Side-chain changes in an antibody Fv against a TRAM domain-containing protein

Target, from Candidatus Minimicrobia vallesae: MNKVAQVDGVKVLNINELAKSLRMSYLPGDELDLELSQKGQDSHQAVGYLKDGTMVVVENAKRYIGQTKKIEIIRSLQTDAGKMMFAKLVG

Starting Fv, with heavy (HC) and light (LC) chains each numbered sequentially: VH: EVQLQQSGTVLARPGASVKMSCEASGYTYSTVIWHWVKQRPGQGLEWIGAIFDYLGSISYIQKFKGKAKLTAVTSTTSVYMELSSLTNEDSAVYYCTLIDPSEPPLYWGQGTLVTVSA VL: EIVLTQSPVTLSVTPGDSVSLSCRASRDVGTYLHWFQQTSHESPRLLIKYASTLESGIPSRFSGSGSGTDFTLSINSVETEDFGMYFCQQDLTIELTFGGGTKLEIK

Predicted structure:
Amino acid sequence: MNKVAQVDGVKVLNINELAKSLRMSYLPGDELDLELSQKGQDSHQAVGYLKDGTMVVVENAKRYIGQTKKIEIIRSLQTDAGKMMFAKLVG
Amino acid sequence: EVQLQQSGTVLARPGASVKMSCEASGYTYSTVIWHWVKQRPGQGLEWIGAIFDYLGSISYIQKFKGKAKLTAVTSTTSVYMELSSLTNEDSAVYYCTLIDPSEPPLYWGQGTLVTVSA
Amino acid sequence: EIVLTQSPVTLSVTPGDSVSLSCRASRDVGTYLHWFQQTSHESPRLLIKYASTLESGIPSRFSGSGSGTDFTLSINSVETEDFGMYFCQQDLTIELTFGGGTKLEIK
Repeated sequence: MNKVAQVDGVKVLNINELAKSLRMSYLPGDELDLELSQKGQDSHQAVGYLKDGTMVVVENAKRYIGQTKKIEIIRSLQTDAGKMMFAKLVG
Repeated sequence: EVQLQQSGTVLARPGASVKMSCEASGYTYSTVIWHWVKQRPGQGLEWIGAIFDYLGSISYIQKFKGKAKLTAVTSTTSVYMELSSLTNEDSAVYYCTLIDPSEPPLYWGQGTLVTVSA
Repeated sequence: EIVLTQSPVTLSVTPGDSVSLSCRASRDVGTYLHWFQQTSHESPRLLIKYASTLESGIPSRFSGSGSGTDFTLSINSVETEDFGMYFCQQDLTIELTFGGGTKLEIK
């Protein structure tokens, strides 16, 4: 039987951080700054990525590829390929 | 305004196949998920599967793998569902629905009635 | 696999009564929970989207609340056209799931 080493105190902090990372999602209406790094599938879209690799599709943002822009979350979506988010530019 | 128009009523014999369609008009969104949903008379709604255009993926609930086949034509705003090896259990109304994650109204077609009888 | 459980199964009321319908998710769906009305022989009609946002054209007597796993559809002063079936539906995941429905019927 394999021993699973659990270190008191450190395990609690790791579990809380991991749970937050796994369960944490932005809610509709949340704002954040996002670096827009590439074109989306639609010619008007731009795509950025969160630190955890979540793809964020931003509508009407093609002209700002290469820039960091404030965006508002429209929704998140869980797919077989991982989590995606959809957003719009803030004014 | 997006409108979904589904193909007409189908009368079929057991063992046959049926292919039905759903066509969107007024569609301007680039990212959509097409869903198909079954409803037997007097019963609830049952998800069959989806085409997610953006990912180019097709998903089915386990019950409908091998029973339903979803397809889309890349140059049109139409999706199709084929049901094979029909039985009385397949008699139902089948809805298509469209979800646009970028701008959230949910659209439903008018439904396609399929009746399977000996 | 996200299961939605609606209660009650049937709710018998008199026009003018105020009612609440419950939808419980088997896991956290955030606010990706929607409410539909279905009358006989028609496709579902969206009432409330994202737990609490009233769909355009829906009377203000309808409201929704909740997040995570517990959701409520409220109808303030039920009118005769409100009788029928009510479903909740989640779309946090690609696989949609639907509640079994609550039948709102005249007492």

Nothing was assayed; all structures and binding effects are model predictions.

Step 1. HC L to I at position 55 (CDR-H2) was paired with LC T to V at position 93 (CDR-L3). L55 had rested on target T79 and M84, while T93 grazed target L77 and Q78. The modelled interface was about as stable as before, and the parent stayed. I55 kept the leucine's partners and V93 settled against Q78. HC Y54 gained hydrogen bonds to target Q41 and Q45, but HC I33 left target L77.

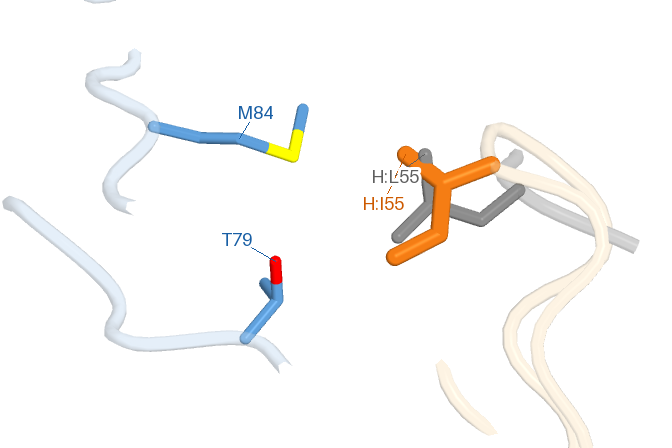
HC L55I beside target T79 and M84, with the old side chain gray, the new one orange and target residues blue. Only one of the repeated predictions is pictured each time, with dashes for its possible hydrogen bonds; some don't hold up in repeat predictions, and the text doesn't count them.

Step 2. LC T to V at position 93, which had only brushed target L77 and Q78, was tested alone. Predicted affinity held steady, and the change was dropped. V93 again lay against Q78, apparently adding little over the similarly shaped threonine.

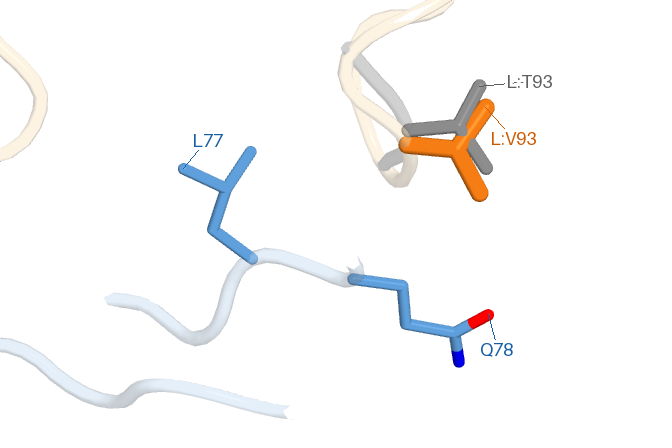
LC T93V with target L77 and Q78.

Step 3. HC T to V at position 31 (CDR-H1) replaced a residue that hydrogen-bonded to target Q45 and leaned on F86. The variant was predicted to be an equivalent binder and was not kept. V31 still touched F86, but its bond to Q45 was gone, as was that from HC S30 to target D42. These bonds seemed dispensable.

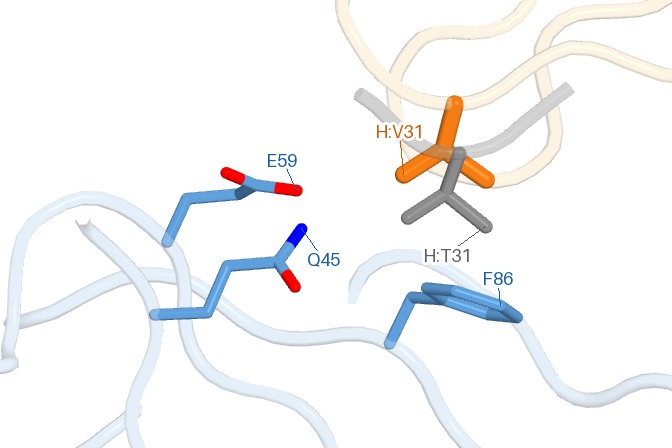
HC T31V with target Q45, E59 and F86.

Step 4. HC T to H at position 31 came with HC F to S at position 52 (CDR-H2). T31 had met target Q45 and F86, and F52 had covered target L77, T79 and M84. The complex was predicted to bind less tightly than the parent, which stayed. Neither new residue could be placed reliably. Serine may have left a largely nonpolar patch uncovered, or histidine may have fitted poorly.

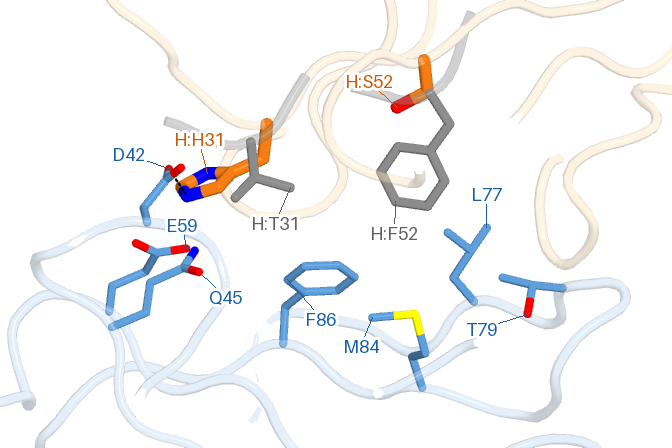
HC T31H and F52S with target D42, Q45, E59, L77, T79, M84 and F86.

Step 5. LC Y to E at position 32 (CDR-L1) came with LC L to Y at position 92 (CDR-L3). Y32 had touched target P28, R75 and S76, hydrogen-bonding to the last; L92 had lain against target Q78, bonded backbone to backbone. The modelled interface was less stable, and the pair was discarded. The pose was too uncertain to assign contacts, and either change could have been responsible.

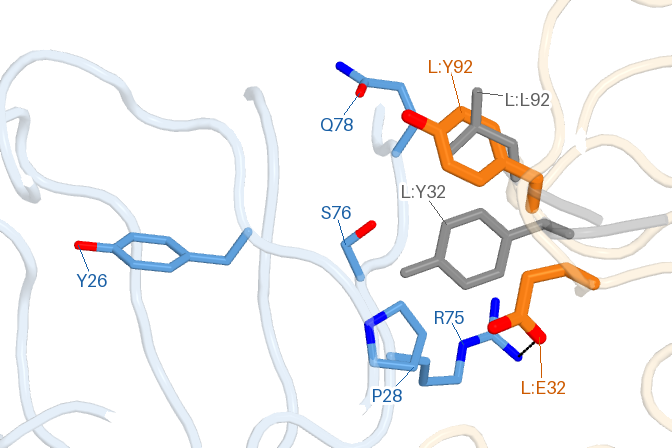
LC Y32E and L92Y with target Y26, P28, R75, S76 and Q78.

Step 6. HC Y to F at position 54 (CDR-H2) removed the hydroxyl from a ring set against target Q41, M55, V57 and M84. Predicted affinity went up, and this variant became the parent. F54 left Q41 but kept the methionines and valine. That greasy surface probably favored a plain ring, since burying a hydroxyl costs it its bonds to water.

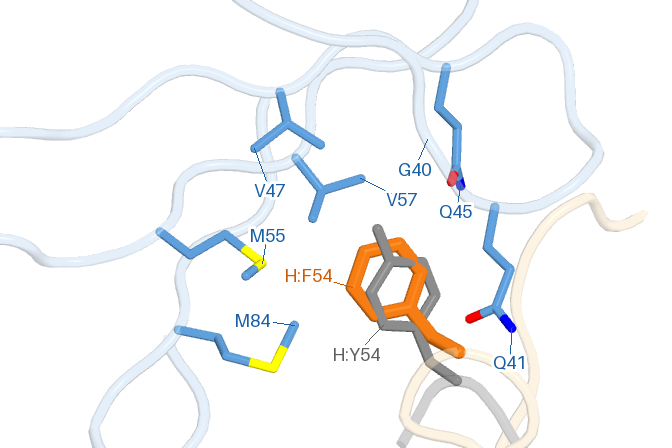
HC Y54F with target G40, Q41, Q45, V47, M55, V57 and M84.

Step 7. HC T to V at position 31 was combined with HC P to L at position 104 (CDR-H3). In this parent, T31 touched target F86 and P104 had no lasting contact. The variant was predicted to be a superior binder, and both changes were carried forward. V31 met Q45 and F86, while L104 still had no steady partner. HC F54 gained contact with target K39 and Q45, including a backbone hydrogen bond to K39, and HC S102 no longer lay against target E59. Valine alone had been neutral in step 3, but on another parent, so neither change could take the credit.

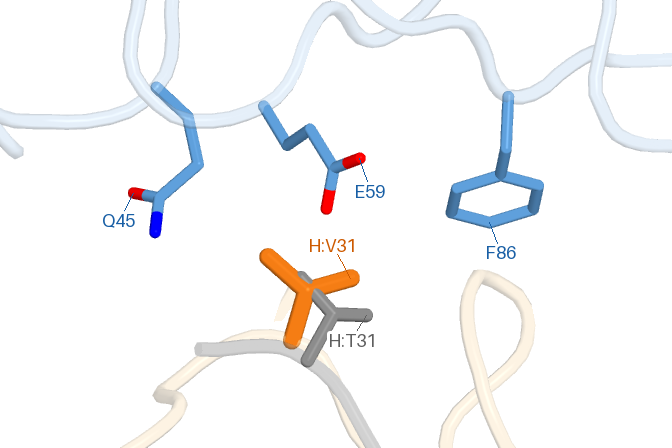
HC T31V with target Q45, E59 and F86.

Step 8. HC S to Y at position 102 (CDR-H3) came with LC Y to H at position 32. S102 had hydrogen-bonded to target E59; Y32 had rested on target R75 and bonded to the side chain and backbone of S76. The computed complex bound about as tightly as the parent, which was retained. Y102 bonded to the backbone of target V57 and touched E59, F86 and A87, and HC Y29 also reached E59. H32 stayed against R75 and S76 but bonded only to the S76 backbone. Gains and losses may have cancelled.

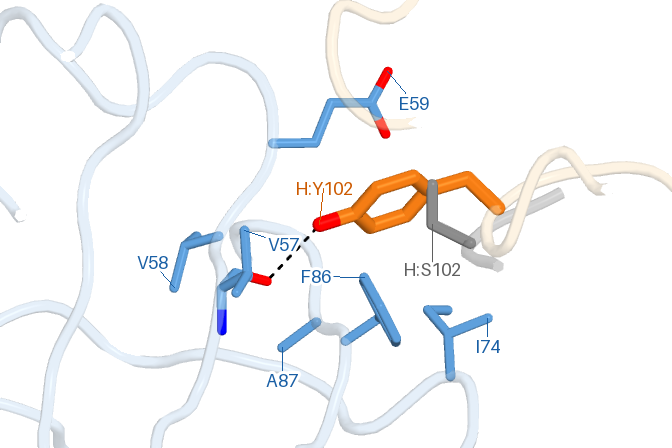
HC S102Y, with the old binder laid onto the new pose, beside target V57, V58, E59, I74, F86 and A87.

Step 9. HC P to G at position 105 (CDR-H3) altered a residue with no persistent target contact. The modelled interface was more stable, and the variant became the parent. G105 made no steady contact either, but HC P101 now reached target R75, HC L104 reached target I74, and the HC V31 backbone bonded to target E59. HC F54 left target Q45. Replacing rigid proline with flexible glycine probably let the loop settle against the target.

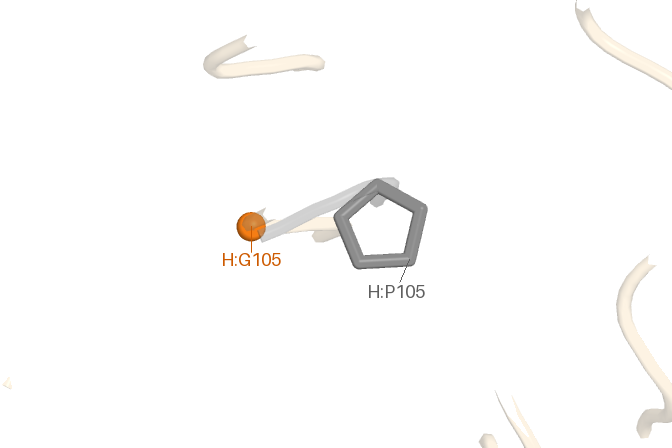
HC P105G, with no target residue near enough to be drawn.

Step 10. LC Y to D at position 32 replaced the ring that lay on target R75 and hydrogen-bonded to S76. Predicted affinity was essentially unchanged, and the parent stayed. D32 formed a salt bridge with R75, which plausibly made up for the lost contacts. This tolerance of an acid cast some suspicion on LC Y92 in step 5, without settling the matter.

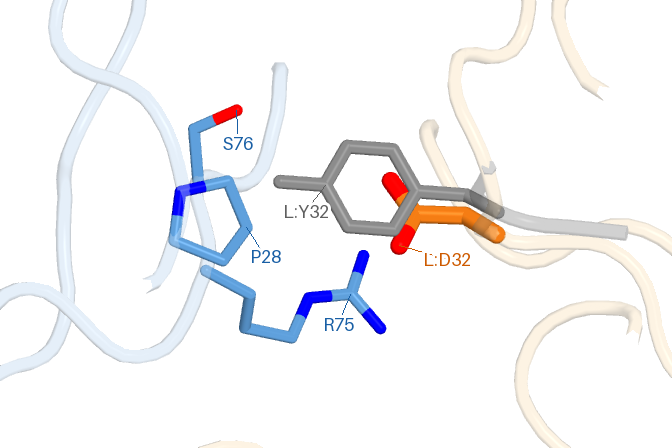
LC Y32D with target P28, R75 and S76.

Step 11. HC F to D at position 54 replaced a residue nestled against target K39, M55, V57 and M84, with its backbone bonded to K39. The variant was predicted to be a far inferior binder and was rejected. D54 moved to target S43, H44 and Q45, hydrogen-bonding to S43 and the H44 backbone. HC L55 lost target T79 and M84, and HC F52 traded L77 for T79. HC V31 and I33 picked up target V57 and F86, respectively. A short, charged side chain probably could not occupy the nonpolar patch, and its neighbors shifted with it.

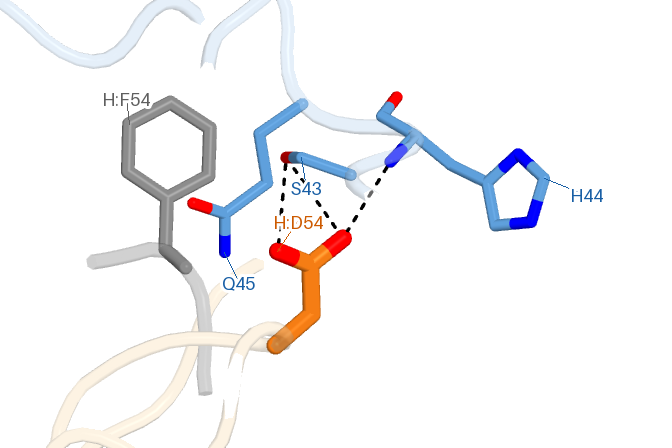
HC F54D, with the old binder laid onto the new pose, beside target S43, H44 and Q45.

Step 12. HC F to E at position 54 put a longer acid in place of the same ring on target K39, M55, V57 and M84. The complex was predicted to bind far less tightly, and the parent stayed. E54 only skimmed target Q45. HC F52 again lost target L77, HC L55 moved from target T79 and M84 to K39, and HC S59 bonded to target D80. Extra length did not help, suggesting that charge and the missing ring were the trouble.

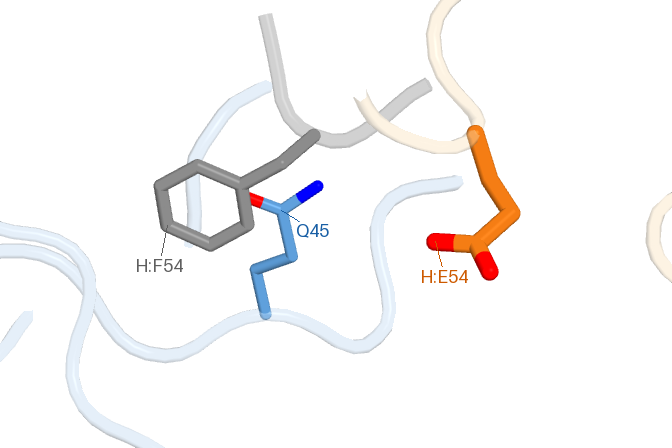
HC F54E, with the old binder laid onto the new pose, beside target Q45.

Step 13. HC S to H at position 30 (CDR-H1) enlarged a residue in glancing contact with target Q45 and E59. The modelled interface remained about as stable, and the change was dropped. H30 leaned on E59, a contact perhaps too peripheral to matter.

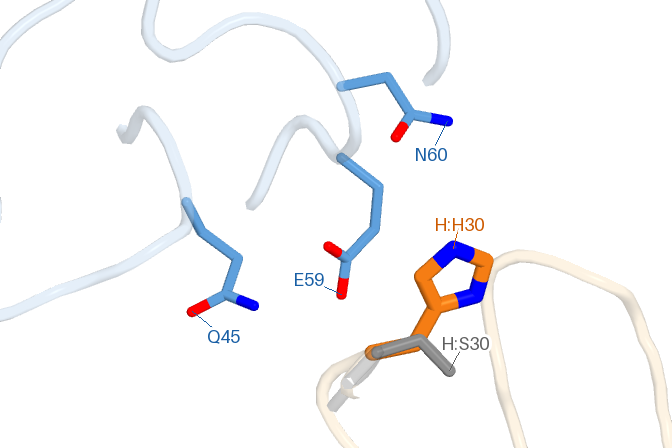
HC S30H with target Q45, E59 and N60.

Step 14. HC L to R at position 104 replaced the leucine lying on target I74 and R75. Predicted affinity held steady, so leucine stayed. R104 still touched I74 and hydrogen-bonded to its backbone, which may have offset the lost R75 contact.

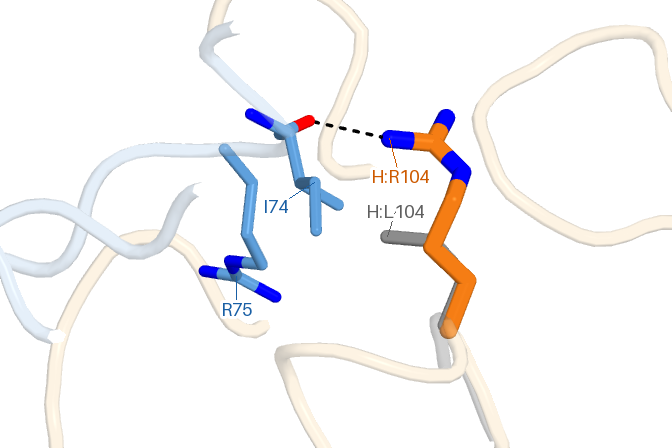
HC L104R with target I74 and R75.

Step 15. HC L to I at position 55, still against target T79 and M84, was tested alone. The variant was predicted to be an equivalent binder and was not kept. I55 held the same partners, while HC F52 gained target T79 and HC F54 gained target V47. Either aliphatic isomer seemed to serve.

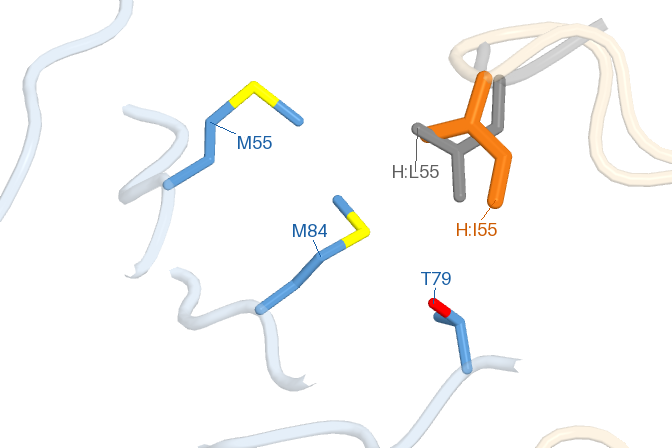
HC L55I with target M55, T79 and M84.

Step 16. LC R to L at position 27 (CDR-L1) altered a residue without a regular target partner. The computed complex bound about as tightly as the parent, which stayed. L27 found no lasting contact either, so the position probably lay outside the interface.

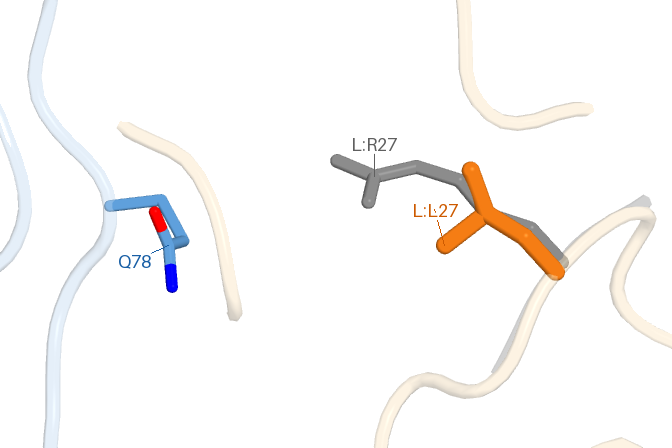
LC R27L with target Q78.

The best design came from step 9 and carried HC V31, F54, L104 and G105. It was predicted to bind far better than the starting Fv, with a confidently modelled interface.

Final sequence: VH: EVQLQQSGTVLARPGASVKMSCEASGYTYSVVIWHWVKQRPGQGLEWIGAIFDFLGSISYIQKFKGKAKLTAVTSTTSVYMELSSLTNEDSAVYYCTLIDPSELGLYWGQGTLVTVSA VL: EIVLTQSPVTLSVTPGDSVSLSCRASRDVGTYLHWFQQTSHESPRLLIKYASTLESGIPSRFSGSGSGTDFTLSINSVETEDFGMYFCQQDLTIELTFGGGTKLEIK

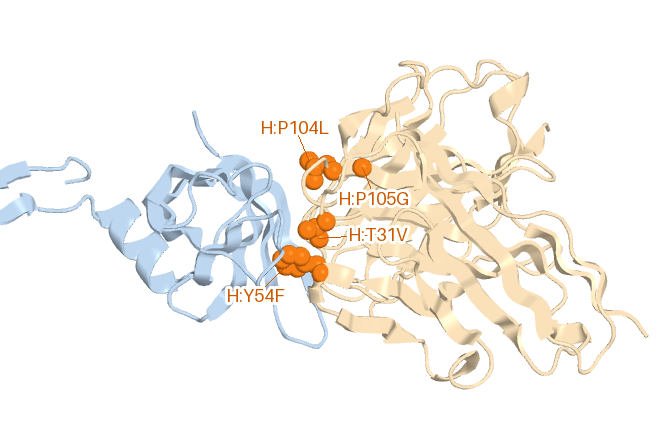
The final complex, with the target pale blue, the binder pale orange and side chains that differ from the start as orange spheres.

The predictions favored a nonpolar ring at HC 54 over target M55, V57 and M84, with phenylalanine ahead of tyrosine and acids to be avoided. Beside it, they supported keeping HC F52 on target L77 and M84, leucine or isoleucine at HC 55 on T79 and M84, and a small residue such as valine at HC 31 on F86. In CDR-H3, they favored glycine over proline at 105, with P101 on target R75 and F86 and leucine or arginine at 104 on I74.

On the light chain, the modelled interface relied on D91 for a salt bridge to target R75, Y50 for a hydrogen bond to the same arginine, and the L92 and I94 backbones for pairing with target Q78. LC 32 accepted tyrosine or aspartate beside R75. The predictions disfavored combining HC H31 with S52, or LC E32 with Y92, and showed no benefit from the changes tried at HC 30, LC 27 or LC 93.